Prefoldin subunit 1 from Aspergillus is part of a chaperone complex that delivers unfolded proteins to the cytosolic chaperonin. The site addressed here, by a 69-residue minibinder, comprised a pair of short β-strands and the helices flanking them. All structures and changes in binding were computed predictions, not laboratory measurements.

Target sequence: MSIPNEAIQKLYQEIEAQLVNSQQQIGICKAQISTKQRDIRLMELTSKEMGSLPKDTSVYEGVGKMFVNVPMDTVDKRMSSETSQLKSDISGLEKKLYSLEMTHKNSKDNIGKILNPANKS

Starting binder: GLRVSLSRRPIASPSGYFATIRISDDDGDPLVVVFIYYGDDDDDDDEEEAEEFLPRAEAFAAELWRARQ

Predicted starting complex, target first:
Amino acid sequence: MSIPNEAIQKLYQEIEAQLVNSQQQIGICKAQISTKQRDIRLMELTSKEMGSLPKDTSVYEGVGKMFVNVPMDTVDKRMSSETSQLKSDISGLEKKLYSLEMTHKNSKDNIGKILNPANKS
Amino acid sequence: GLRVSLSRRPIASPSGYFATIRISDDDGDPLVVVFIYYGDDDDDDDEEEAEEFLPRAEAFAAELWRARQ
């Protein structure tokens, strides 16, 4: 009794789809990290500009079509908190990236085993 | 005459920015005021709000300047 070629080709196609999907997830993860790193740079620039303004400078936040006066210290604290959150997000994404890269490598190794013409009977 | 300058810069928020508006003339006290627009992820009317925010902020700042004089 011979092993059906259809079963081998189906398995190969499933692993190929998994490789394509995991590679896509790696790309998305890398893009998310890059975006958050840029956001941290922007927060740092905003904090620097705020620090160069007079302490009594009025700050307004847009809420719908209205403007709300907010203390400058409140904005500074919010930006500092958001920067800390972004750094935490990046740390989590870096761990996810490592896991995705390992999963992708393992899938590549598995397809190599399936394509090996030497088998145990 | 009256001089209005605006500078803006993106912030770490979807479609958000930080705008500084400076208003002065030859005789009056100058005004420096900051406006912060936070875009959000929900995408509901964000493009219209962002497009109209700066003209509204300029008008609001002009009224603040007049009231200060």

In the starting model, the binder's third strand extended the target's sheet, with Val34 and Ile36 forming backbone hydrogen bonds to target Ser58, Tyr60 and Gly62. Binder Phe35 and the helix residues Phe53, Arg56, Ala57, Phe60 and Leu64 gathered around target Tyr60 and Phe67, while binder Arg9, Ala12 and Phe18 faced a target helix. Each mutant introduced two substitutions into the running best, initially this design, and was compared with it.

Ile36 to Leu with Tyr37 to Asp scored far below the starting design. On the third strand, Leu36 kept the backbone bonds and still met target Val59 and Val75, while Asp37 only grazed target Gly62, where tyrosine had made no steady contact. These contacts explain little, though both new residues generally favor strands less than those they replaced.

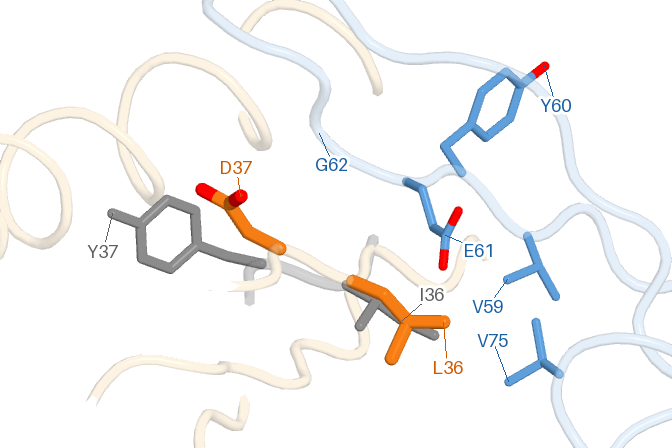
Ile36 to Leu and Tyr37 to Asp, with old side chains in gray, new ones in orange, and target residues including Val59, Gly62 and Val75 in blue. Here and below, any dashes link polar atoms that lie close in one sampled model; the text goes by what most predictions agree on, which may be fewer bonds.

Phe18 to Lys with Leu64 to Trp ranked far worse, and the binder could not be placed reliably. Phe18, on the second strand, had covered target Thr46 and Met50, and Leu64 had rested against target Tyr60. A charge in the first patch or added bulk in the second could have been responsible.

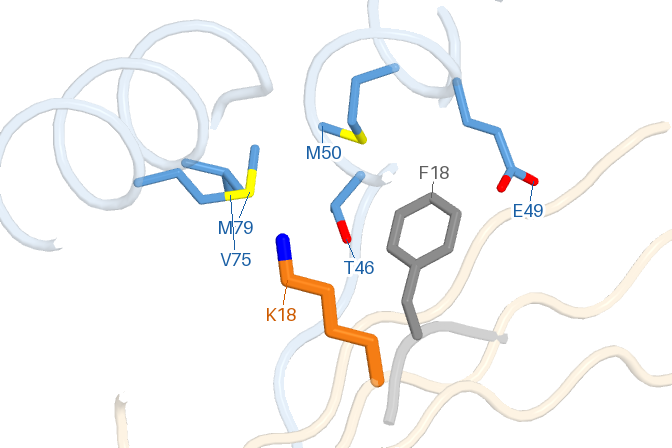
Phe18 to Lys, laid onto the earlier design's pose, near target Thr46, Glu49 and Met50.

Phe60 to Tyr and Leu64 to Pro were together predicted to impair binding severely, leaving no dependable model of the complex. Both binder positions had contacted target Tyr60, and Phe60 also met target Phe67. Proline lacks the backbone NH that a helix uses for hydrogen bonding, so it may have distorted this surface, although the added hydroxyl could also have mattered.

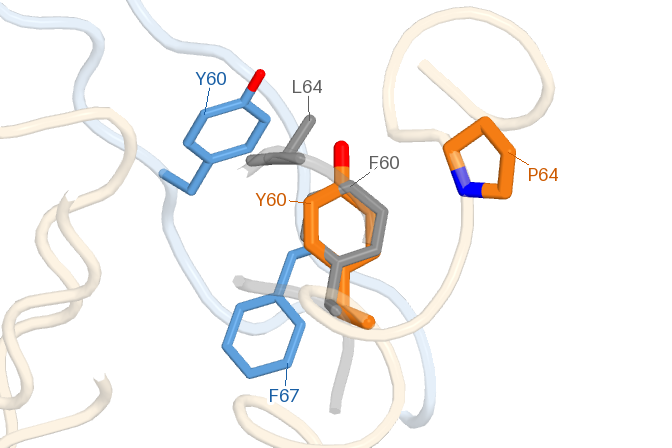
Binder Phe60 to Tyr and Leu64 to Pro beside target Tyr60 and Phe67.

The mutant combining Phe35 to Trp and Phe53 to Tyr scored far below the running best, with its placement uncertain. Both original rings had leaned on target Phe67, one from the strand and one from the helix. This cluster may have had little room for larger, more polar aromatics.

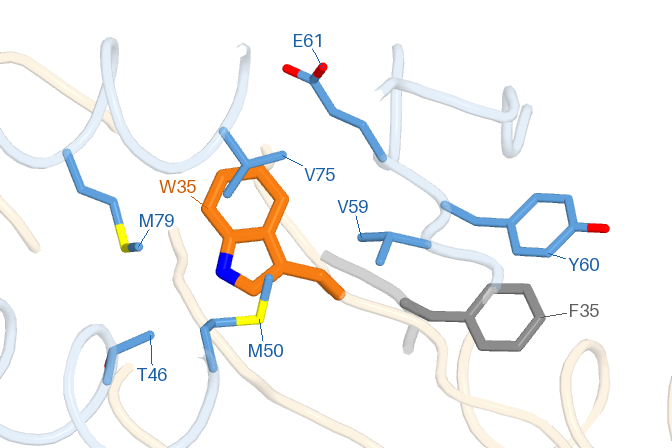
Phe35 to Trp with target Met50, Val59, Tyr60 and neighboring residues.

Ile11 to Val with Phe18 to Asn ranked far worse. In the loop, Val11 only brushed target Leu42, where isoleucine had had no steady partner. Asn18 lost the ring's contact with target Met50 and scarcely reached Thr46, suggesting that a small polar group was poor cover for this largely nonpolar patch.

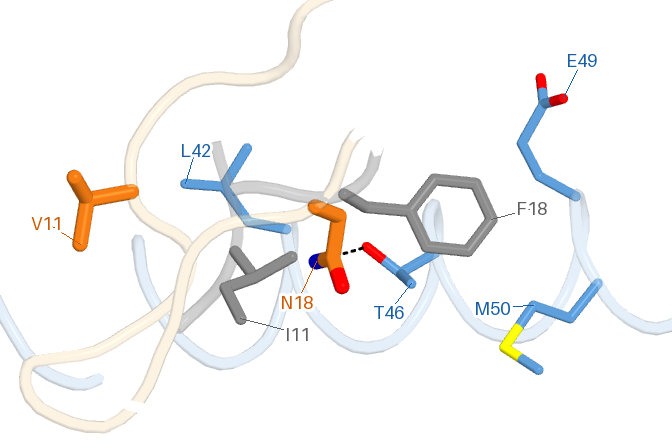
Phe18 to Asn and Ile11 to Val near target Leu42, Thr46, Glu49 and Met50.

For Thr20 to Arg with Phe60 to Asn, the prediction was a large loss of binding and no trustworthy arrangement of the chains. Binder Thr20 had lain just within reach of target Glu49, a plausible partner for arginine. Any such attraction may have been outweighed by removing the binder ring that met target Tyr60 and Phe67.

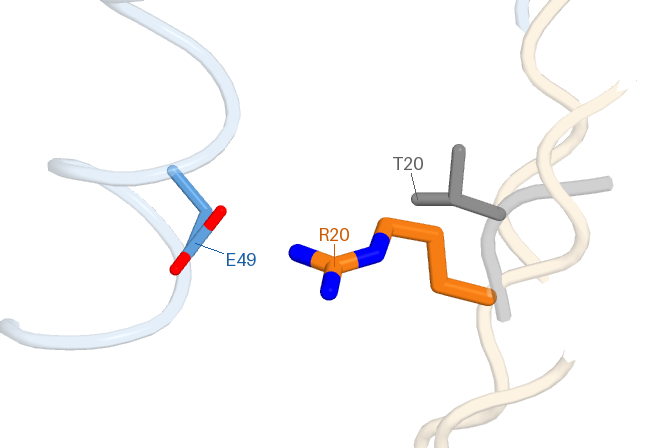
Thr20 to Arg beside target Glu49.

Pro10 to Tyr with Phe35 to Tyr scored far lower, and the binder found no convincing position. Pro10, on the first strand, had lightly touched target Leu42 and Thr46, while Phe35 sat against target Tyr60 and Phe67. Losing proline's rigidity or burying an unpaired hydroxyl could each have been costly.

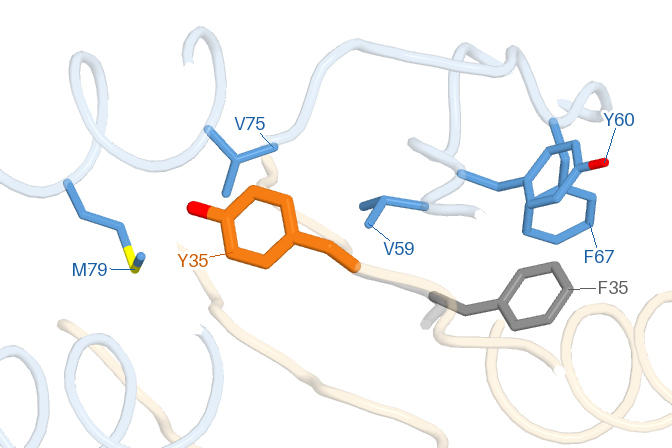
Phe35 to Tyr among target residues including Val59, Tyr60 and Phe67.

Ser13 to Arg with Asp41 to Pro scored above the starting design and became the running best. Ser13 had made no steady contact, whereas arginine reached from its loop to lie against target Leu86 and form a salt bridge with Glu82, despite the target's positive Lys36 nearby. Binder Val32 also gained contact with target Pro54. Position 41 had no steady target partner before or after, but proline may have stiffened its loop, so the credit belongs to the pair.

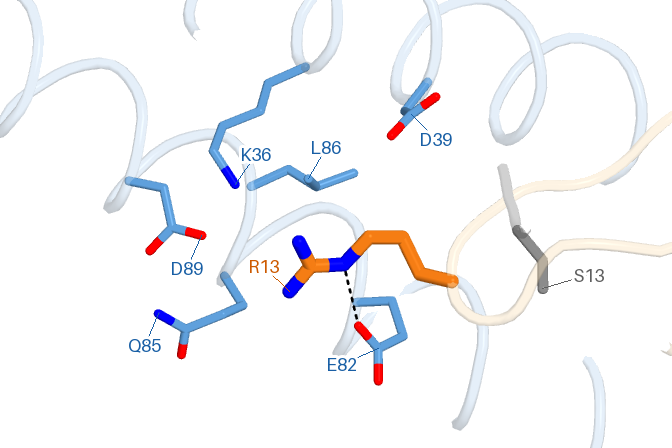
Ser13 to Arg near target Lys36, Glu82 and Leu86.

Arg13 to Phe with Phe35 to Val ranked far worse than this new running best. Phe13 still touched target Glu82 but could form no salt bridge, and it missed target Leu86. Val35 retained target Phe67 but lost Tyr60, probably being too short to span both rings.

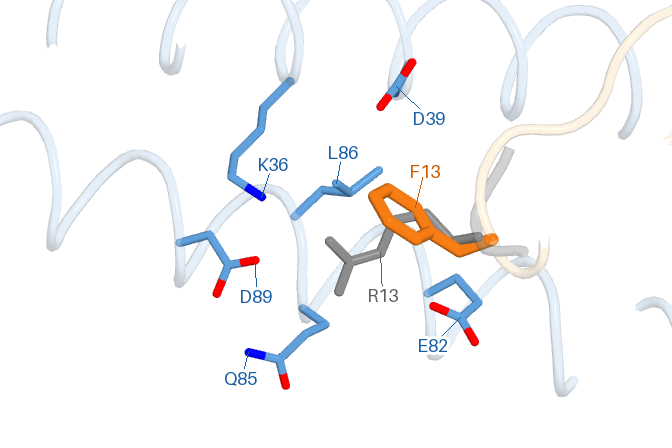
Arg13 to Phe with target Lys36, Glu82 and Leu86.

Ile36 to Met with Ala57 to Gly was predicted to impair binding greatly. Met36 preserved the strand pairing and the contacts with target Val59 and Val75, though not Glu61. Gly57 nearly lost the contact that alanine's methyl group had made with target Phe67, and may also have loosened the binder's helix.

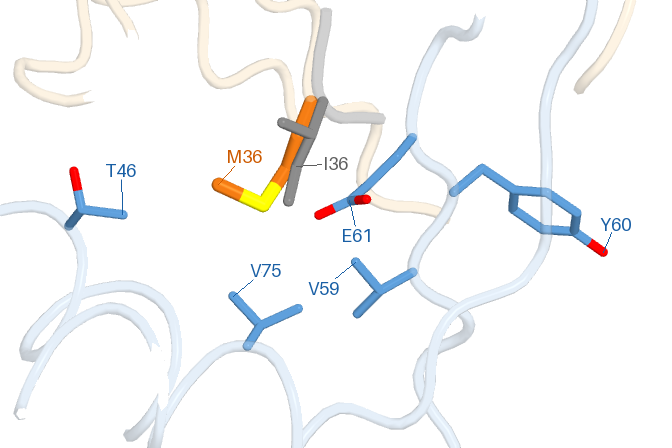
Ile36 to Met beside target Val59, Glu61 and Val75.

Arg13 to Ser with Arg56 to Ala scored below the running best. Ser13 gave up target Glu82 and Leu86. Ala56 still met target Phe67 but lost arginine's contact with target Lys65, including a hydrogen bond to its backbone. The shorter reach at either position could account for the decline.

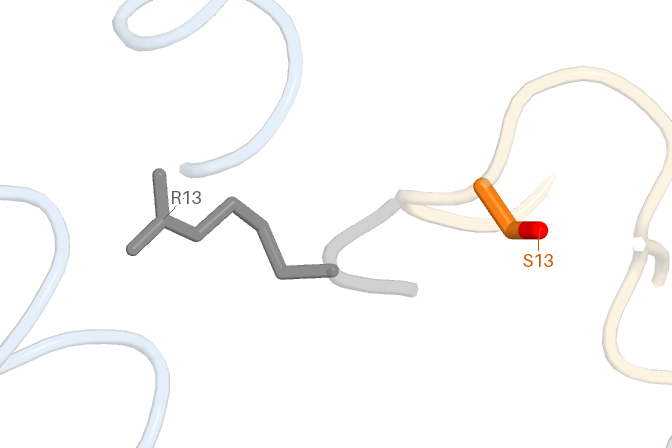
Arg13 to Ser, with the old binder laid onto the new pose and no target residue close enough to draw.

With Arg13 to Glu and Phe18 to Leu, the design ranked far worse. Glu13 replaced the salt bridge with a marginal approach to target Glu82, now of like charge. Leu18 kept target Met50 but lost Thr46, which may have left that helix less well covered.

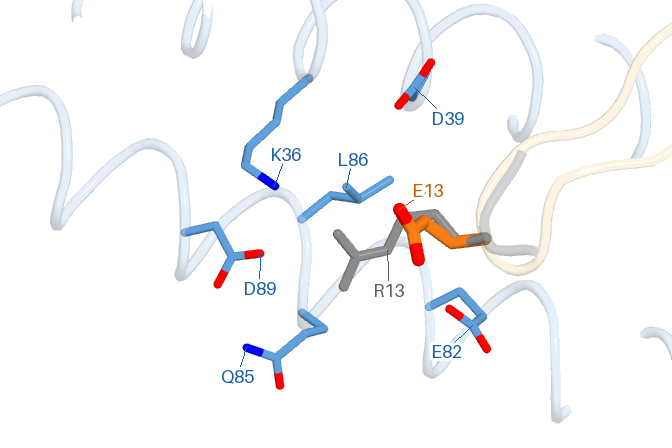
Arg13 to Glu near target Lys36, Glu82 and Leu86.

Arg9 to Asn with Arg13 to Glu scored about level with the running best and was not kept. The salt bridges to target Glu49 and Glu82 both disappeared, and Glu13 lay near the latter's negative charge, so the contacts do not explain the tolerance. The result suggests that neither bridge was essential, and casts suspicion on Leu18 in the preceding mutant.

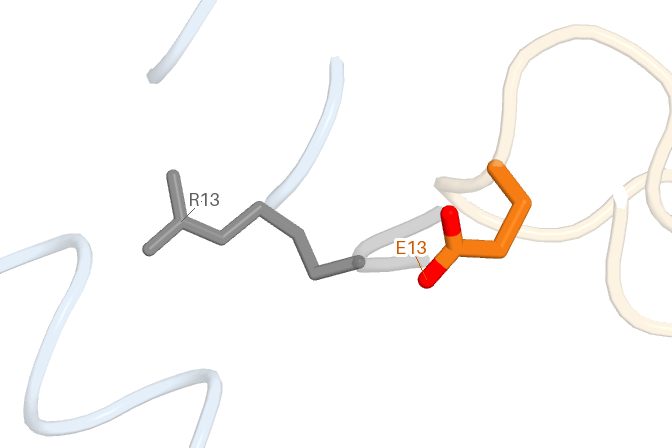
Arg13 to Glu, with the old binder laid onto the new pose and no target residue within drawing distance.

Arg13 to Tyr with Phe53 to Trp ranked worse. Tyr13 lay against target Glu82 without the salt bridge or the contact with target Leu86, while Trp53 maintained contact with target Phe67. Since arginine had just appeared dispensable, the bulkier helix residue may have contributed.

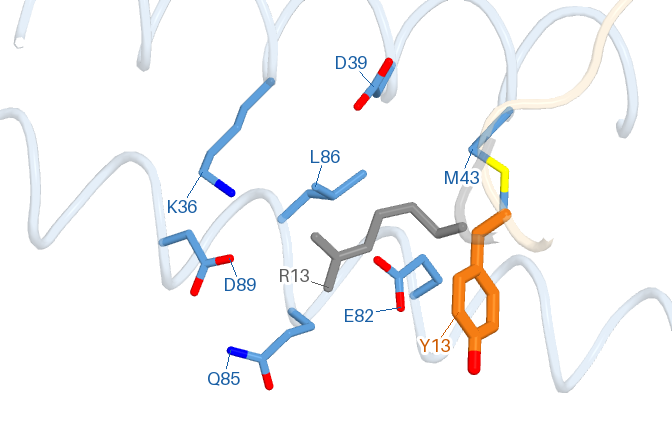
Arg13 to Tyr with target Met43, Glu82, Leu86 and nearby residues.

Val32 to Leu with Phe35 to Tyr fell far below the running best and gave no reliable complex. On the third strand, Val32 had contacted target Pro54 and Thr57, and Phe35 the target's two rings. Tyr35 had now accompanied this outcome twice with different partners, which suggests, without isolating it, that its hydroxyl was poorly accommodated.

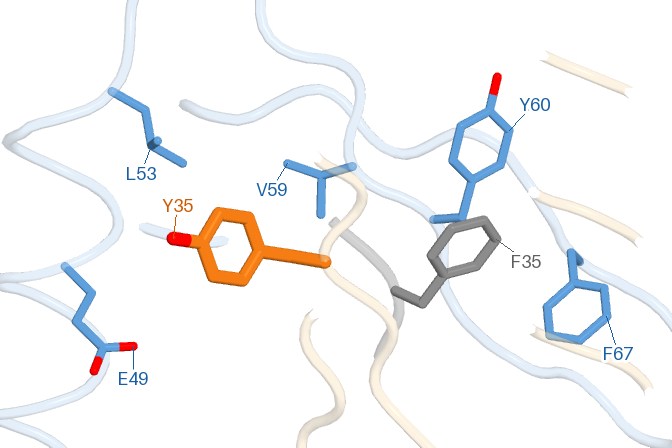
Phe35 to Tyr near target Leu53, Tyr60 and Phe67.

Ala12 to Gly with Ile36 to Leu was predicted to impair binding. Alanine had rested on target Asp39, whereas glycine only skimmed that helix. Leu36 kept its backbone bonds and both target valines but lost target Glu61. A more flexible loop or the loss of β-branching in the strand might explain the result.

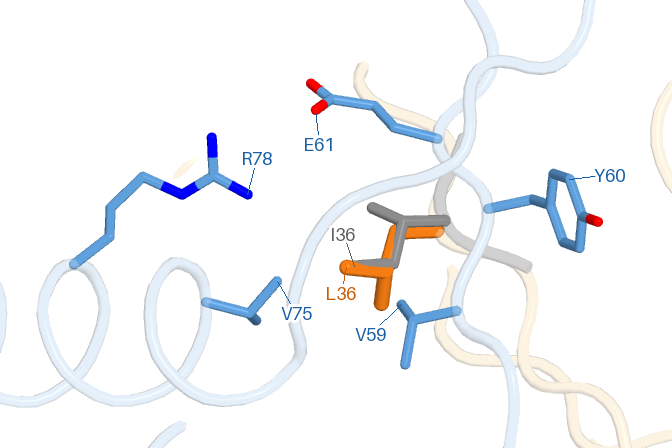
Ile36 to Leu beside target Val59, Glu61 and Val75.

Phe18 to Val with Thr20 to Ile ranked better, and both substitutions were carried forward. Val18 still covered target Thr46 and Met50. Ile20 exchanged a hydrogen bond to target Glu49 for packing against that residue and Leu53. Binder Pro10 gained a backbone hydrogen bond to target Thr46, and binder Ile11 met target Met43. Together, two compact, strand-favoring side chains may have let the sheet settle more closely against the target helix.

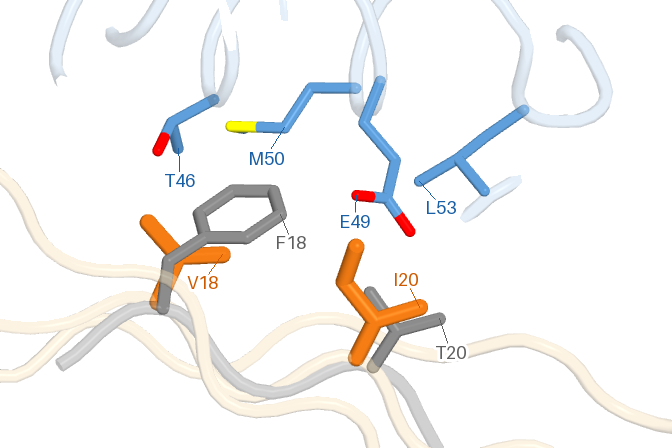
Phe18 to Val and Thr20 to Ile facing target Thr46, Glu49, Met50 and Leu53.

Ile20 to Phe with Ile36 to Tyr scored far below the updated running best. Phe20 added target Met50 to its contacts, but Tyr36 lost target Val59, Val75 and the backbone bond to Tyr60, only grazing Gly62. The binder's Pro10 hydrogen bond and Arg13 salt bridge also vanished, as though the larger rings had displaced it.

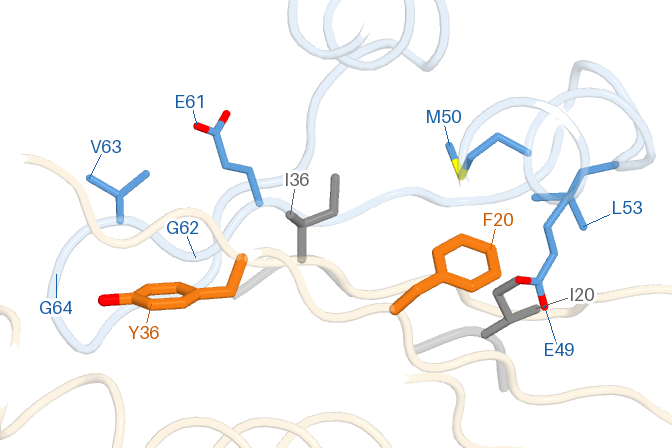
Ile36 to Tyr and Ile20 to Phe near target Glu49, Met50, Leu53, Glu61 and Gly62.

The overall best design carried Ser13 to Arg, Phe18 to Val, Thr20 to Ile and Asp41 to Pro. It ranked far better than the start, and its interface was predicted with confidence.

Final binder: GLRVSLSRRPIARPSGYVAIIRISDDDGDPLVVVFIYYGDPDDDDDEEEAEEFLPRAEAFAAELWRARQ

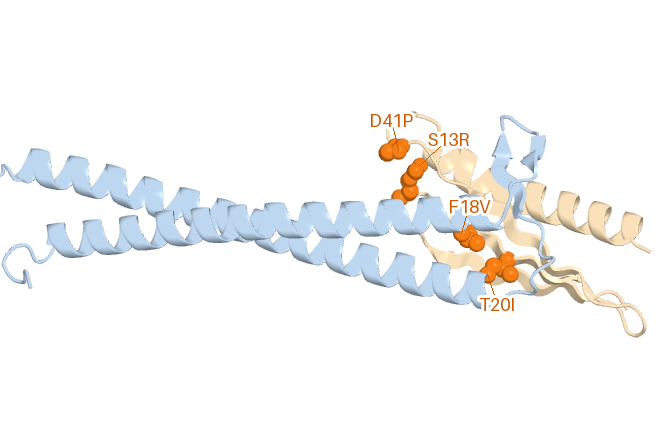
The final complex, with the target in pale blue, the binder in pale orange and side chains that differ from the start as orange spheres.

Taken together, the predictions favored a binder that paired with the target's strand through Val34 and Ile36, the isoleucine lying against target Val59 and Val75. Around target Tyr60 and Phe67, they favored retaining binder phenylalanines at 35, 53 and 60, supported by Arg56, Ala57 and Leu64. Against the target helix bearing Thr46, Met50 and Leu53, the preferred pair was the nonpolar, β-branched Val18 and Ile20. Binder Arg9 and Arg13 complemented target Glu49 and Glu82, although those salt bridges appeared dispensable.

Because substitutions came in pairs, the warnings are inferences. In the binder, the predictions argued against polar or charged side chains at 18, any tested replacement of Phe35 or Ile36, larger or more polar residues around the target's two rings, and proline or glycine in the contacting helix.